Interviewer: The target is a GIY-YIG homing endonuclease from Lachnospiraceae, possibly one domain of it: MANWYKNLYVGETAKGRERKIRHQVNRGRFLPGLYLITYAANEKDQLDIIESRYLVQKRVRNTLPEIIGVAFGYQEALEIVREIAEEAFENTGDCDFRHFLQSNTPRQSSGASNL

The starting antibody Fv is: VH: EVQLVQSGAEVKKPGASVKVSCKASGYTFTRYHIYWVRQAPGQGLEWIGEIRPNNDGTNFNEKFKSRATLTVDTSTSTAYLELSSLRSEDTAVYYCARGKVAGYWGQGTLVTVSS VL: DIQMTQSPSSLSASVGDRVTITCKASQNIDDKLAWFQQKPGKAPKGLIRSASTLESGVPSRFSGSGSGTDFTLTISSLQPEDFATYYCQQYYSDSLTFGQGTKVEIK

This is the structural model for those sequences.
């Protein structure tokens, strides 16, 4: 099973197809033109954009970070990243997207008002 | 189009409490923090606190921490400020704003505290 | 708390004048400074973030500069619609603070 961000970002053309997208991705399958936005695998970058067709590779599935968003087409995926960047900046005053996304989850409400 | 619509003006006696509402529309309510700021007549802006709608996390100006309560209702996309033990110096316009670097503000709610 | 001190408290200028407002922080805040415009009876409106980045829809006659402790808002050619009170705000700390404001009056 893939790890899904609880407040998933869904691109405009992906709206209405979220259940199907989750089903295919959880089974290691892809949809043509579907991109995944994930946390970056390395410490230098904050987010990655991954074409879903690479999920057919076991190595990719086994190392897939938490999925933050889904989009059809690379341009729509870039729009999600821009949206996250603006949200992170407007809410925290910096561009630490991972920190913003992690601090804005229901699991952190009991003791993480500021991280 | 992003909108923050606040509740109407209030007149209160010293020692009472007031609850101001801020209804958000035009964006995903759980993705942005809500900030509360006040402005006494003829005075500057004073930050009260923030609330994170997705997890109810809060942060307060120490001046208000003992008297202010921030809540949200995500089902109605509405944030609330409750200020207790009112004094005449609490007479101000109270604003909600979206995010730490706020581009969107409510119209303001005048709270008058007089005997 | 980080204290924000604006100067001047008020000024009068003619249409077309260059207007400069300064804001000083009591400690280093990097570029974590915003400028707001407030007209009488209205909520504040964001002008500048990150000390120098104009908000969407803000006329190019507005500019911001500075980092660390000393910041400047400049209006290159004052227009009649620019009469307002201007506030700086730091967002470096979790405890947000504002300058006391600068009232700009058009002669």
């Amino acid at each position: 099973m893939a790890n899904w961000y609880k407040n998933l970002y869904v691109g405009e053309t992906a709206k209405g197809r979220e259940r199907k997208i989750r089903h295919q991705v959880n089974r290691g399958r892809f949809l043509p033109g579907l991109y995944l936005i994930t946390y970056a695998a390395n410490e230098k970058d904050q987010l990655d954009i991954i074409e879903s067709r690479y999920l057919v590779q076991k190595r990719v599935r086994n190392t897939l970070p938490e999925i933050i968003g889904v989009a059809f087409g690379y341009q729509e995926a870039l729009e999600i990243v821009r949206e996250i960047a603006e949200e992170a900046f407007e809410n925290t005053g910096d561009c630490d997207f991972r920190h913003f996304l992690q601090s804005n989850t229901p699991r952190q409400s009991s003791g993480a008002s500021n991280l | 189009e992003v909108q923050l619509v606040q509740s109407g003006a209030e007149v209160k006696k010293p020692g009472a409490s007031v609850k101001v509402s801020c209804k958000a529309s035009g964006y995903t309510f759980t993705r942005y923090h809500i900030y509360w700021v006040r402005q006494a007549p003829g005075q500057g802006l004073e930050w009260i606190g923030e609330i994170r709608p997705n997890n109810d996390g809060t942060n307060f100006n120490e001046k208000f921490k003992s008297r202010a309560t921030l809540t949200v209702d995500t089902s109605t996309s509405t944030a609330y400020l409750e200020l207790s033990s009112l004094r005449s110096e609490d007479t101000a316009v109270y604003y909600c704003a979206r995010g730490k670097v706020a581009g969107y503000w409510g119209q303001g709610t005048l709270v008058t505290v007089s005997s | 708390d980080i204290q924000m001190t604006q100067s001047p408290s008020s000024l009068s200028a003619s249409v077309g004048d260059r207007v400069t407002i300064t804001c000083k922080a009591s400690q280093n805040i990097d570029d974590k400074l915003a400028w707001f415009q407030q007209k009488p009876g209205k909520a504040p409106k964001g002008l500048i973030r990150s000390a120098s980045t104009l908000e969407s829809g803000v006329p190019s006659r507005f500019s911001g500069s500075g980092s660390g402790t000393d910041f400047t808002l400049t209006i290159s050619s004052l227009q009649p619609e620019d009469f307002a009170t201007y506030y700086c705000q730091q967002y470096y700390s979790d405890s947000l603070t504002f300058g006391q404001g600068t009232k700009v009056e058009i002669k």

Designer: All structures and binding effects here are predicted from computer models, not measured.

Interviewer: Numbering each chain sequentially, does light-chain S50G retain, exceed or fall short of the binding of our reference, the starting design?

Designer: It is predicted to retain it, so the reference stays. This CDR-L2 serine only grazes target Phe89, and glycine seems to give up little.

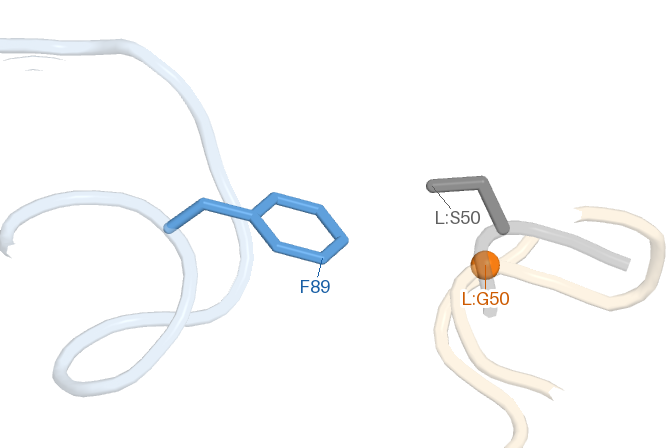
Light-chain S50G near target Phe89, with the old side chain gray, the new residue orange and target residues blue. Only one of the repeated predictions is pictured each time, with dashes for its possible hydrogen bonds; the discussion ignores those that don't recur across predictions.

Interviewer: Were the binder to carry heavy-chain K100T + light-chain S50A + light-chain Y91F, how would it fare?

Designer: Likely worse than the reference. Heavy-chain Lys100, in CDR-H3, shares a backbone hydrogen bond with target Glu90 and lies against Asn91 and Thr92, while light-chain Tyr91 meets target Gly93. The variant cannot be placed reliably, so the cause stays open.

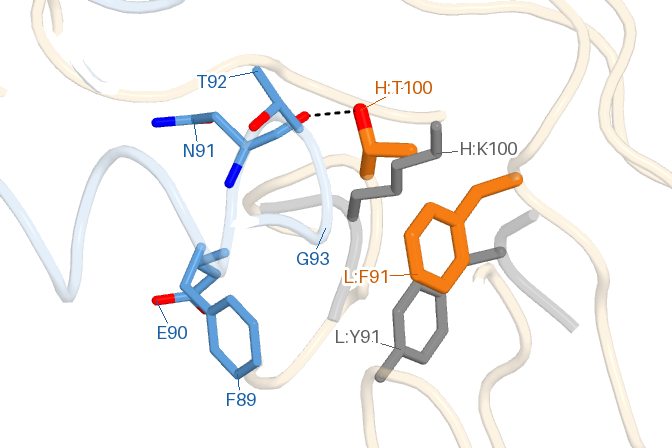
Heavy-chain K100T + light-chain Y91F beside target Phe89 through Gly93.

Interviewer: Suppose heavy-chain H33L were introduced. What would happen to binding?

Designer: Little change is predicted, and it is not kept. Leucine loses this CDR-H1 histidine's packing against target Asn91 but preserves the backbone hydrogen bond to it, which may matter more.

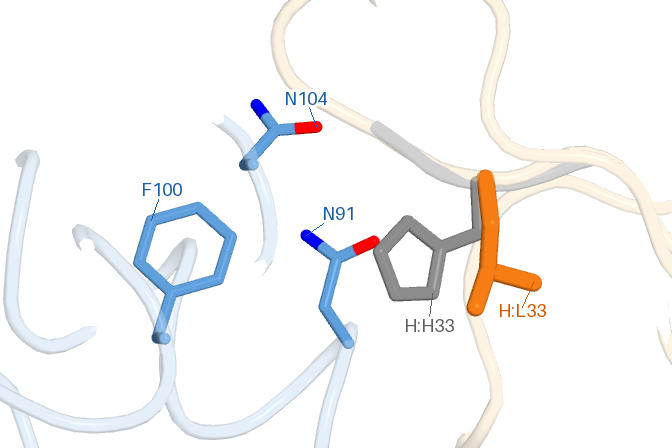
Heavy-chain H33L with target Asn91, Phe100 and Asn104.

Interviewer: In the model, does heavy-chain N55K + light-chain S50G tighten or loosen the complex?

Designer: It loosens the modelled complex greatly, leaving no dependable structure. Since S50G alone is neutral, suspicion falls on N55K. In CDR-H2, Asn55 hydrogen-bonds to the backbone of target Ser103 and Thr105, a geometry that the longer lysine probably cannot match.

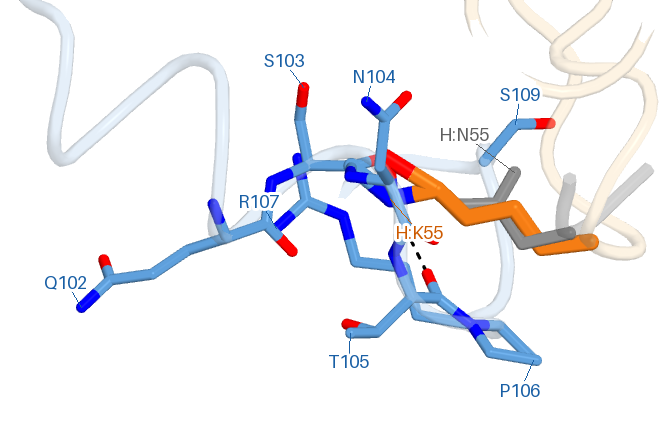
Heavy-chain N55K beside target Gln102 through Arg107.

Interviewer: How does heavy-chain R31H + N54T + V101P compare with the reference?

Designer: Its predicted binding falls far short. In the reference, Arg31 hydrogen-bonds to the target backbone at Asn7 and Leu8, Asn54 at Asn104, and Val101 at Glu90. Any of these could suffer, but the variant's placement is too uncertain to tell.

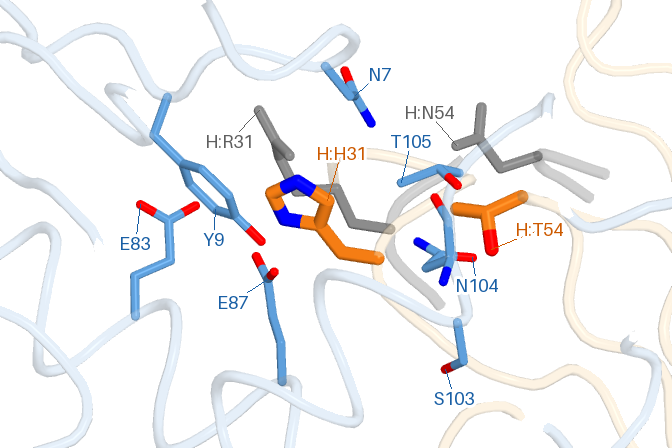
Heavy-chain R31H + N54T laid onto the reference pose, near target Asn7, Glu87 and Asn104.

Interviewer: How would heavy-chain T30L + light-chain R49K fare?

Designer: Likely on par with the reference, which stays. Leu30 loses threonine's hydrogen bond to target Asn7, while framework Lys49 still rests against target Phe89. Heavy-chain Arg31 trades its bond to target Asn7 for salt bridges with Glu83 and Glu87, perhaps compensating.

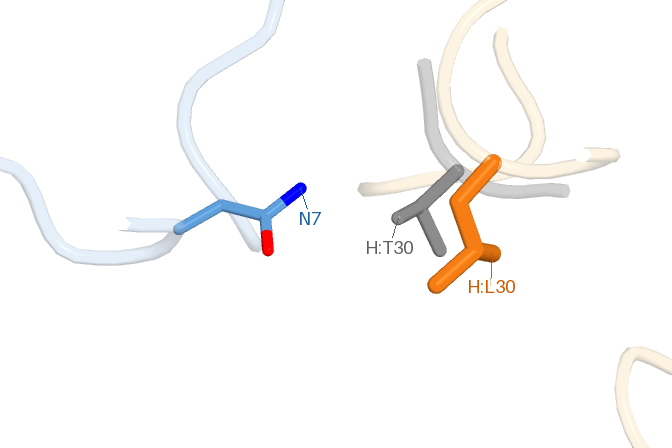
Heavy-chain T30L beside target Asn7.

Interviewer: Suppose the design carried heavy-chain R31T + R52S + N55H?

Designer: Binding is expected to weaken sharply, and no clear arrangement emerges. Arg52 only brushes target Ser103 and Asn104, whereas Arg31 and Asn55 hydrogen-bond to the target backbone. Losing those bonds is a plausible cause, though no substitution is isolated.

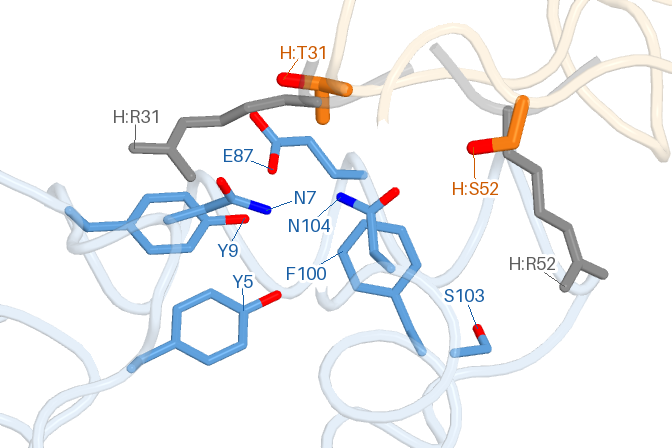
Heavy-chain R31T + R52S near target Asn7, Glu87, Ser103 and Asn104.

Interviewer: Does heavy-chain R52T + V101P tighten or loosen the modelled complex?

Designer: It loosens it in the model. Thr52 settles against target Asn104, but Pro101 loses valine's contact with target Phe89 and its backbone bond to Glu90. Light-chain Tyr91 also leaves target Gly93. Proline has no backbone amide hydrogen to donate, which may contribute.

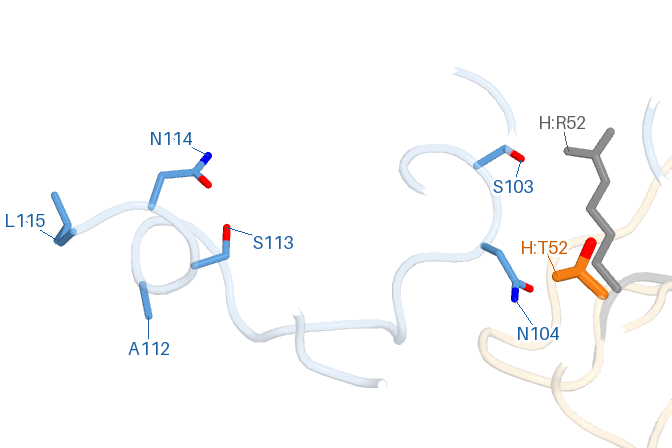
Heavy-chain R52T near target Ser103, Asn104 and Ala112 through Leu115.

Interviewer: Does heavy-chain Y32N retain, exceed or fall short of the reference's binding?

Designer: It is predicted to fall far short, with no trustworthy pose. In CDR-H1, Tyr32 lies against Glu87 and Glu90 on a target helix. Asparagine is probably too small to replace that broad ring.

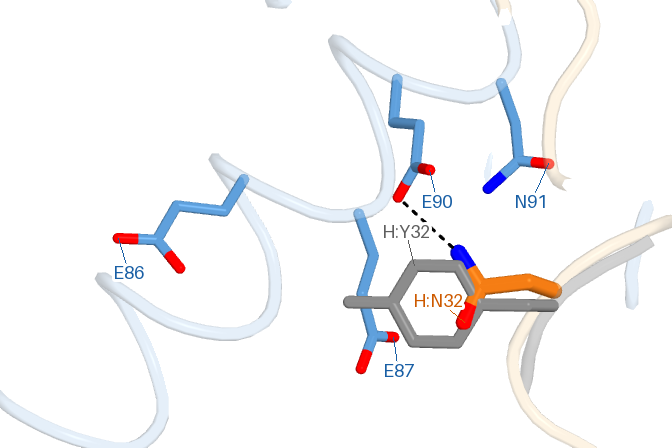
Heavy-chain Y32N with target Glu86, Glu87, Glu90 and Asn91.

Interviewer: Were the binder to carry heavy-chain H33Y + G103K, how would it fare?

Designer: Likely far better, and it becomes the reference. Tyr33 keeps histidine's contacts with target Asn91 and also reaches Phe100 and Asn104. Position 103, in CDR-H3, makes no steady contact before or after. A ring reaching farther than histidine or leucine could explain the gain, but the two substitutions are not separated.

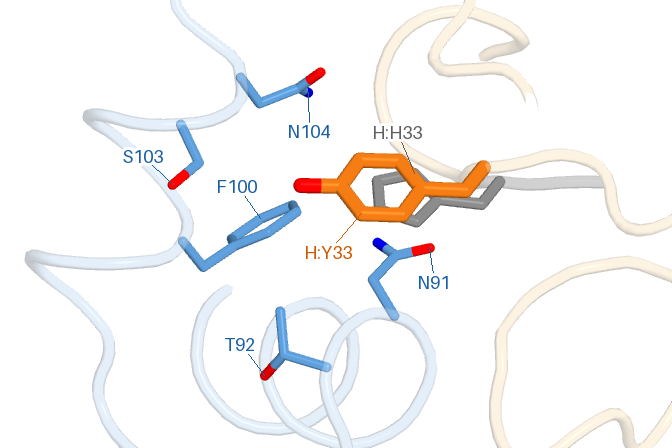
Heavy-chain H33Y with target Asn91, Phe100 and Asn104.

Interviewer: Suppose heavy-chain R52K + heavy-chain V101L + light-chain T53S were added?

Designer: Predicted binding improves, making this the reference. Lys52 sits against target Ser103, which arginine only skims. Leu101 preserves the hydrophobic contact with target Phe89 and the backbone bond to Glu90, a residue that heavy-chain Lys103 now also touches. Light-chain position 53 stays out of contact. The gain belongs to the set.

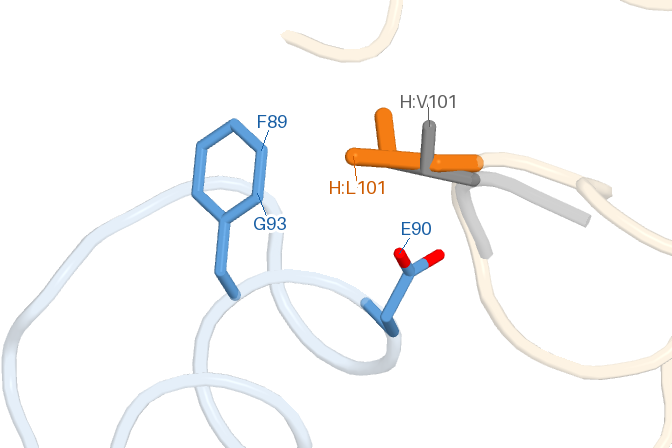
Heavy-chain V101L with target Phe89, Glu90 and Gly93.

Interviewer: Does heavy-chain N54I tighten or loosen the complex?

Designer: It tightens the modelled complex and is carried forward. Isoleucine gives up a hydrogen bond to the backbone of target Asn104 but lies along Thr105 as well as Asn104 and Pro106. Heavy-chain Arg31 gains packing with target Asn7, while heavy-chain Tyr33 leaves target Asn104. Nonpolar coverage of this loop seems worth more than the bond.

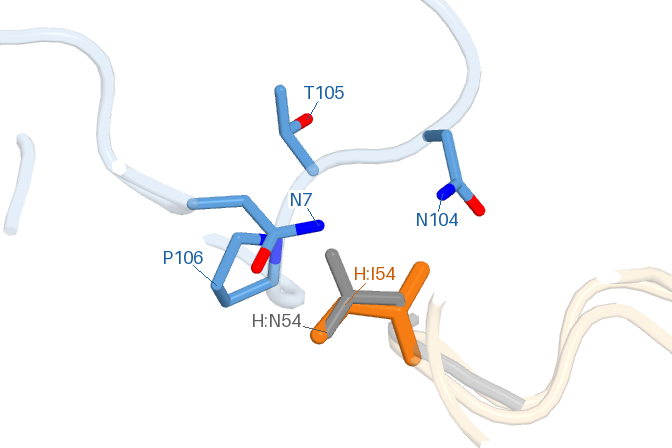
Heavy-chain N54I with target Asn7, Asn104, Thr105 and Pro106.

Interviewer: How does heavy-chain R31Y + light-chain Y91R compare with this reference?

Designer: Its computed binding falls far short. Tyr31 keeps arginine's packing but loses the hydrogen bonds to target Asn7 and Leu8, and Arg91 loses contact with target Gly93. At target Glu90, heavy-chain Arg98 takes over the salt bridge from light-chain Arg49, and heavy-chain Lys103 withdraws. Either substitution could be responsible.

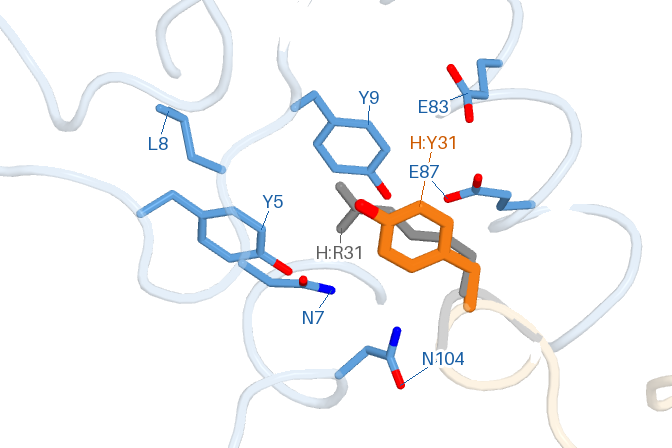
Heavy-chain R31Y with target Asn7, Leu8, Tyr9 and Glu87.

Interviewer: How would light-chain Y91V fare?

Designer: Likely on par, so the reference stays. This CDR-L3 valine merely skims target Thr92 and Gly93, and the same exchange occurs around target Glu90. Neither the tyrosine ring nor that particular salt bridge seems essential.

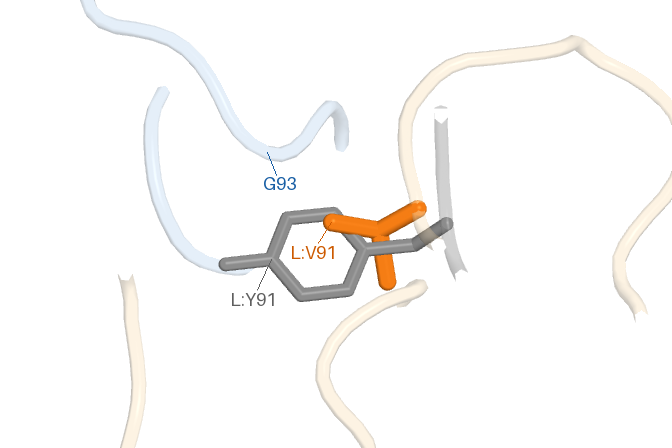
Light-chain Y91V beside target Gly93.

Interviewer: Suppose heavy-chain R31L were introduced?

Designer: Binding is predicted to weaken greatly, with no settled pose. Arg31 hydrogen-bonds to target Asn7 and Leu8 while resting against Tyr9 and the acidic Glu87. Leucine's side chain has neither donors nor positive charge, so packing alone probably cannot serve here.

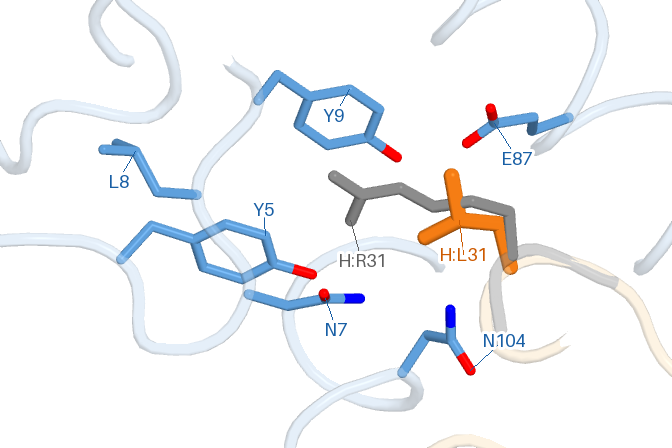
Heavy-chain R31L laid onto the reference pose, near target Asn7, Leu8, Tyr9 and Glu87.

Interviewer: Does heavy-chain R31L + L101R tighten or loosen the complex?

Designer: It greatly loosens the modelled complex, whose geometry is uncertain. Arginine replaces a hydrophobic side chain beside target Phe89 and Glu90, but R31L alone already does large harm, so L101R cannot be judged.

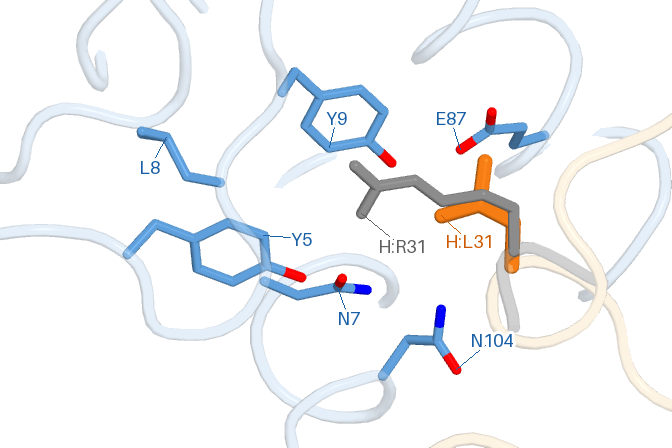
Heavy-chain R31L from this design, laid onto the reference pose near target Asn7, Tyr9 and Glu87.

Interviewer: Which design is best overall?

Designer: The one carrying heavy-chain H33Y + R52K + N54I + V101L + G103K and light-chain T53S. Its interface is confidently modelled, and it is predicted to bind far better than the start: VH: EVQLVQSGAEVKKPGASVKVSCKASGYTFTRYYIYWVRQAPGQGLEWIGEIKPINDGTNFNEKFKSRATLTVDTSTSTAYLELSSLRSEDTAVYYCARGKLAKYWGQGTLVTVSS VL: DIQMTQSPSSLSASVGDRVTITCKASQNIDDKLAWFQQKPGKAPKGLIRSASSLESGVPSRFSGSGSGTDFTLTISSLQPEDFATYYCQQYYSDSLTFGQGTKVEIK

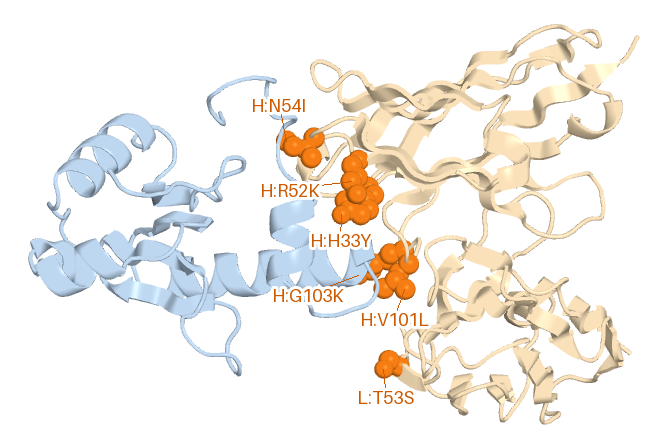
The final complex, target pale blue and binder pale orange, with side chains that differ from the start as orange spheres.

Interviewer: What does this target want from a binder?

Designer: The predictions favor an interface carried by the heavy chain. They prefer arginine at 31 to bond with the target's Asn7 and Leu8, and an aromatic ring at 32 against its Glu87 and Glu90. Along the target's Ser103 to Arg107, they favor a branched hydrophobe at heavy-chain 54 beside a hydrogen-bonding asparagine at 55. Heavy-chain Tyr33 reaching target Phe100 and heavy-chain Leu101 against target Phe89 also look useful, though each gains only alongside other substitutions.

They argue against replacing heavy-chain Arg31 or Asn55, shrinking Tyr32, or disturbing the backbone bonds from heavy-chain 100 and 101 to target Glu90, as proline at 101 appears to do. Heavy-chain 30 and light-chain 49, 50 and 91 each tolerate some change.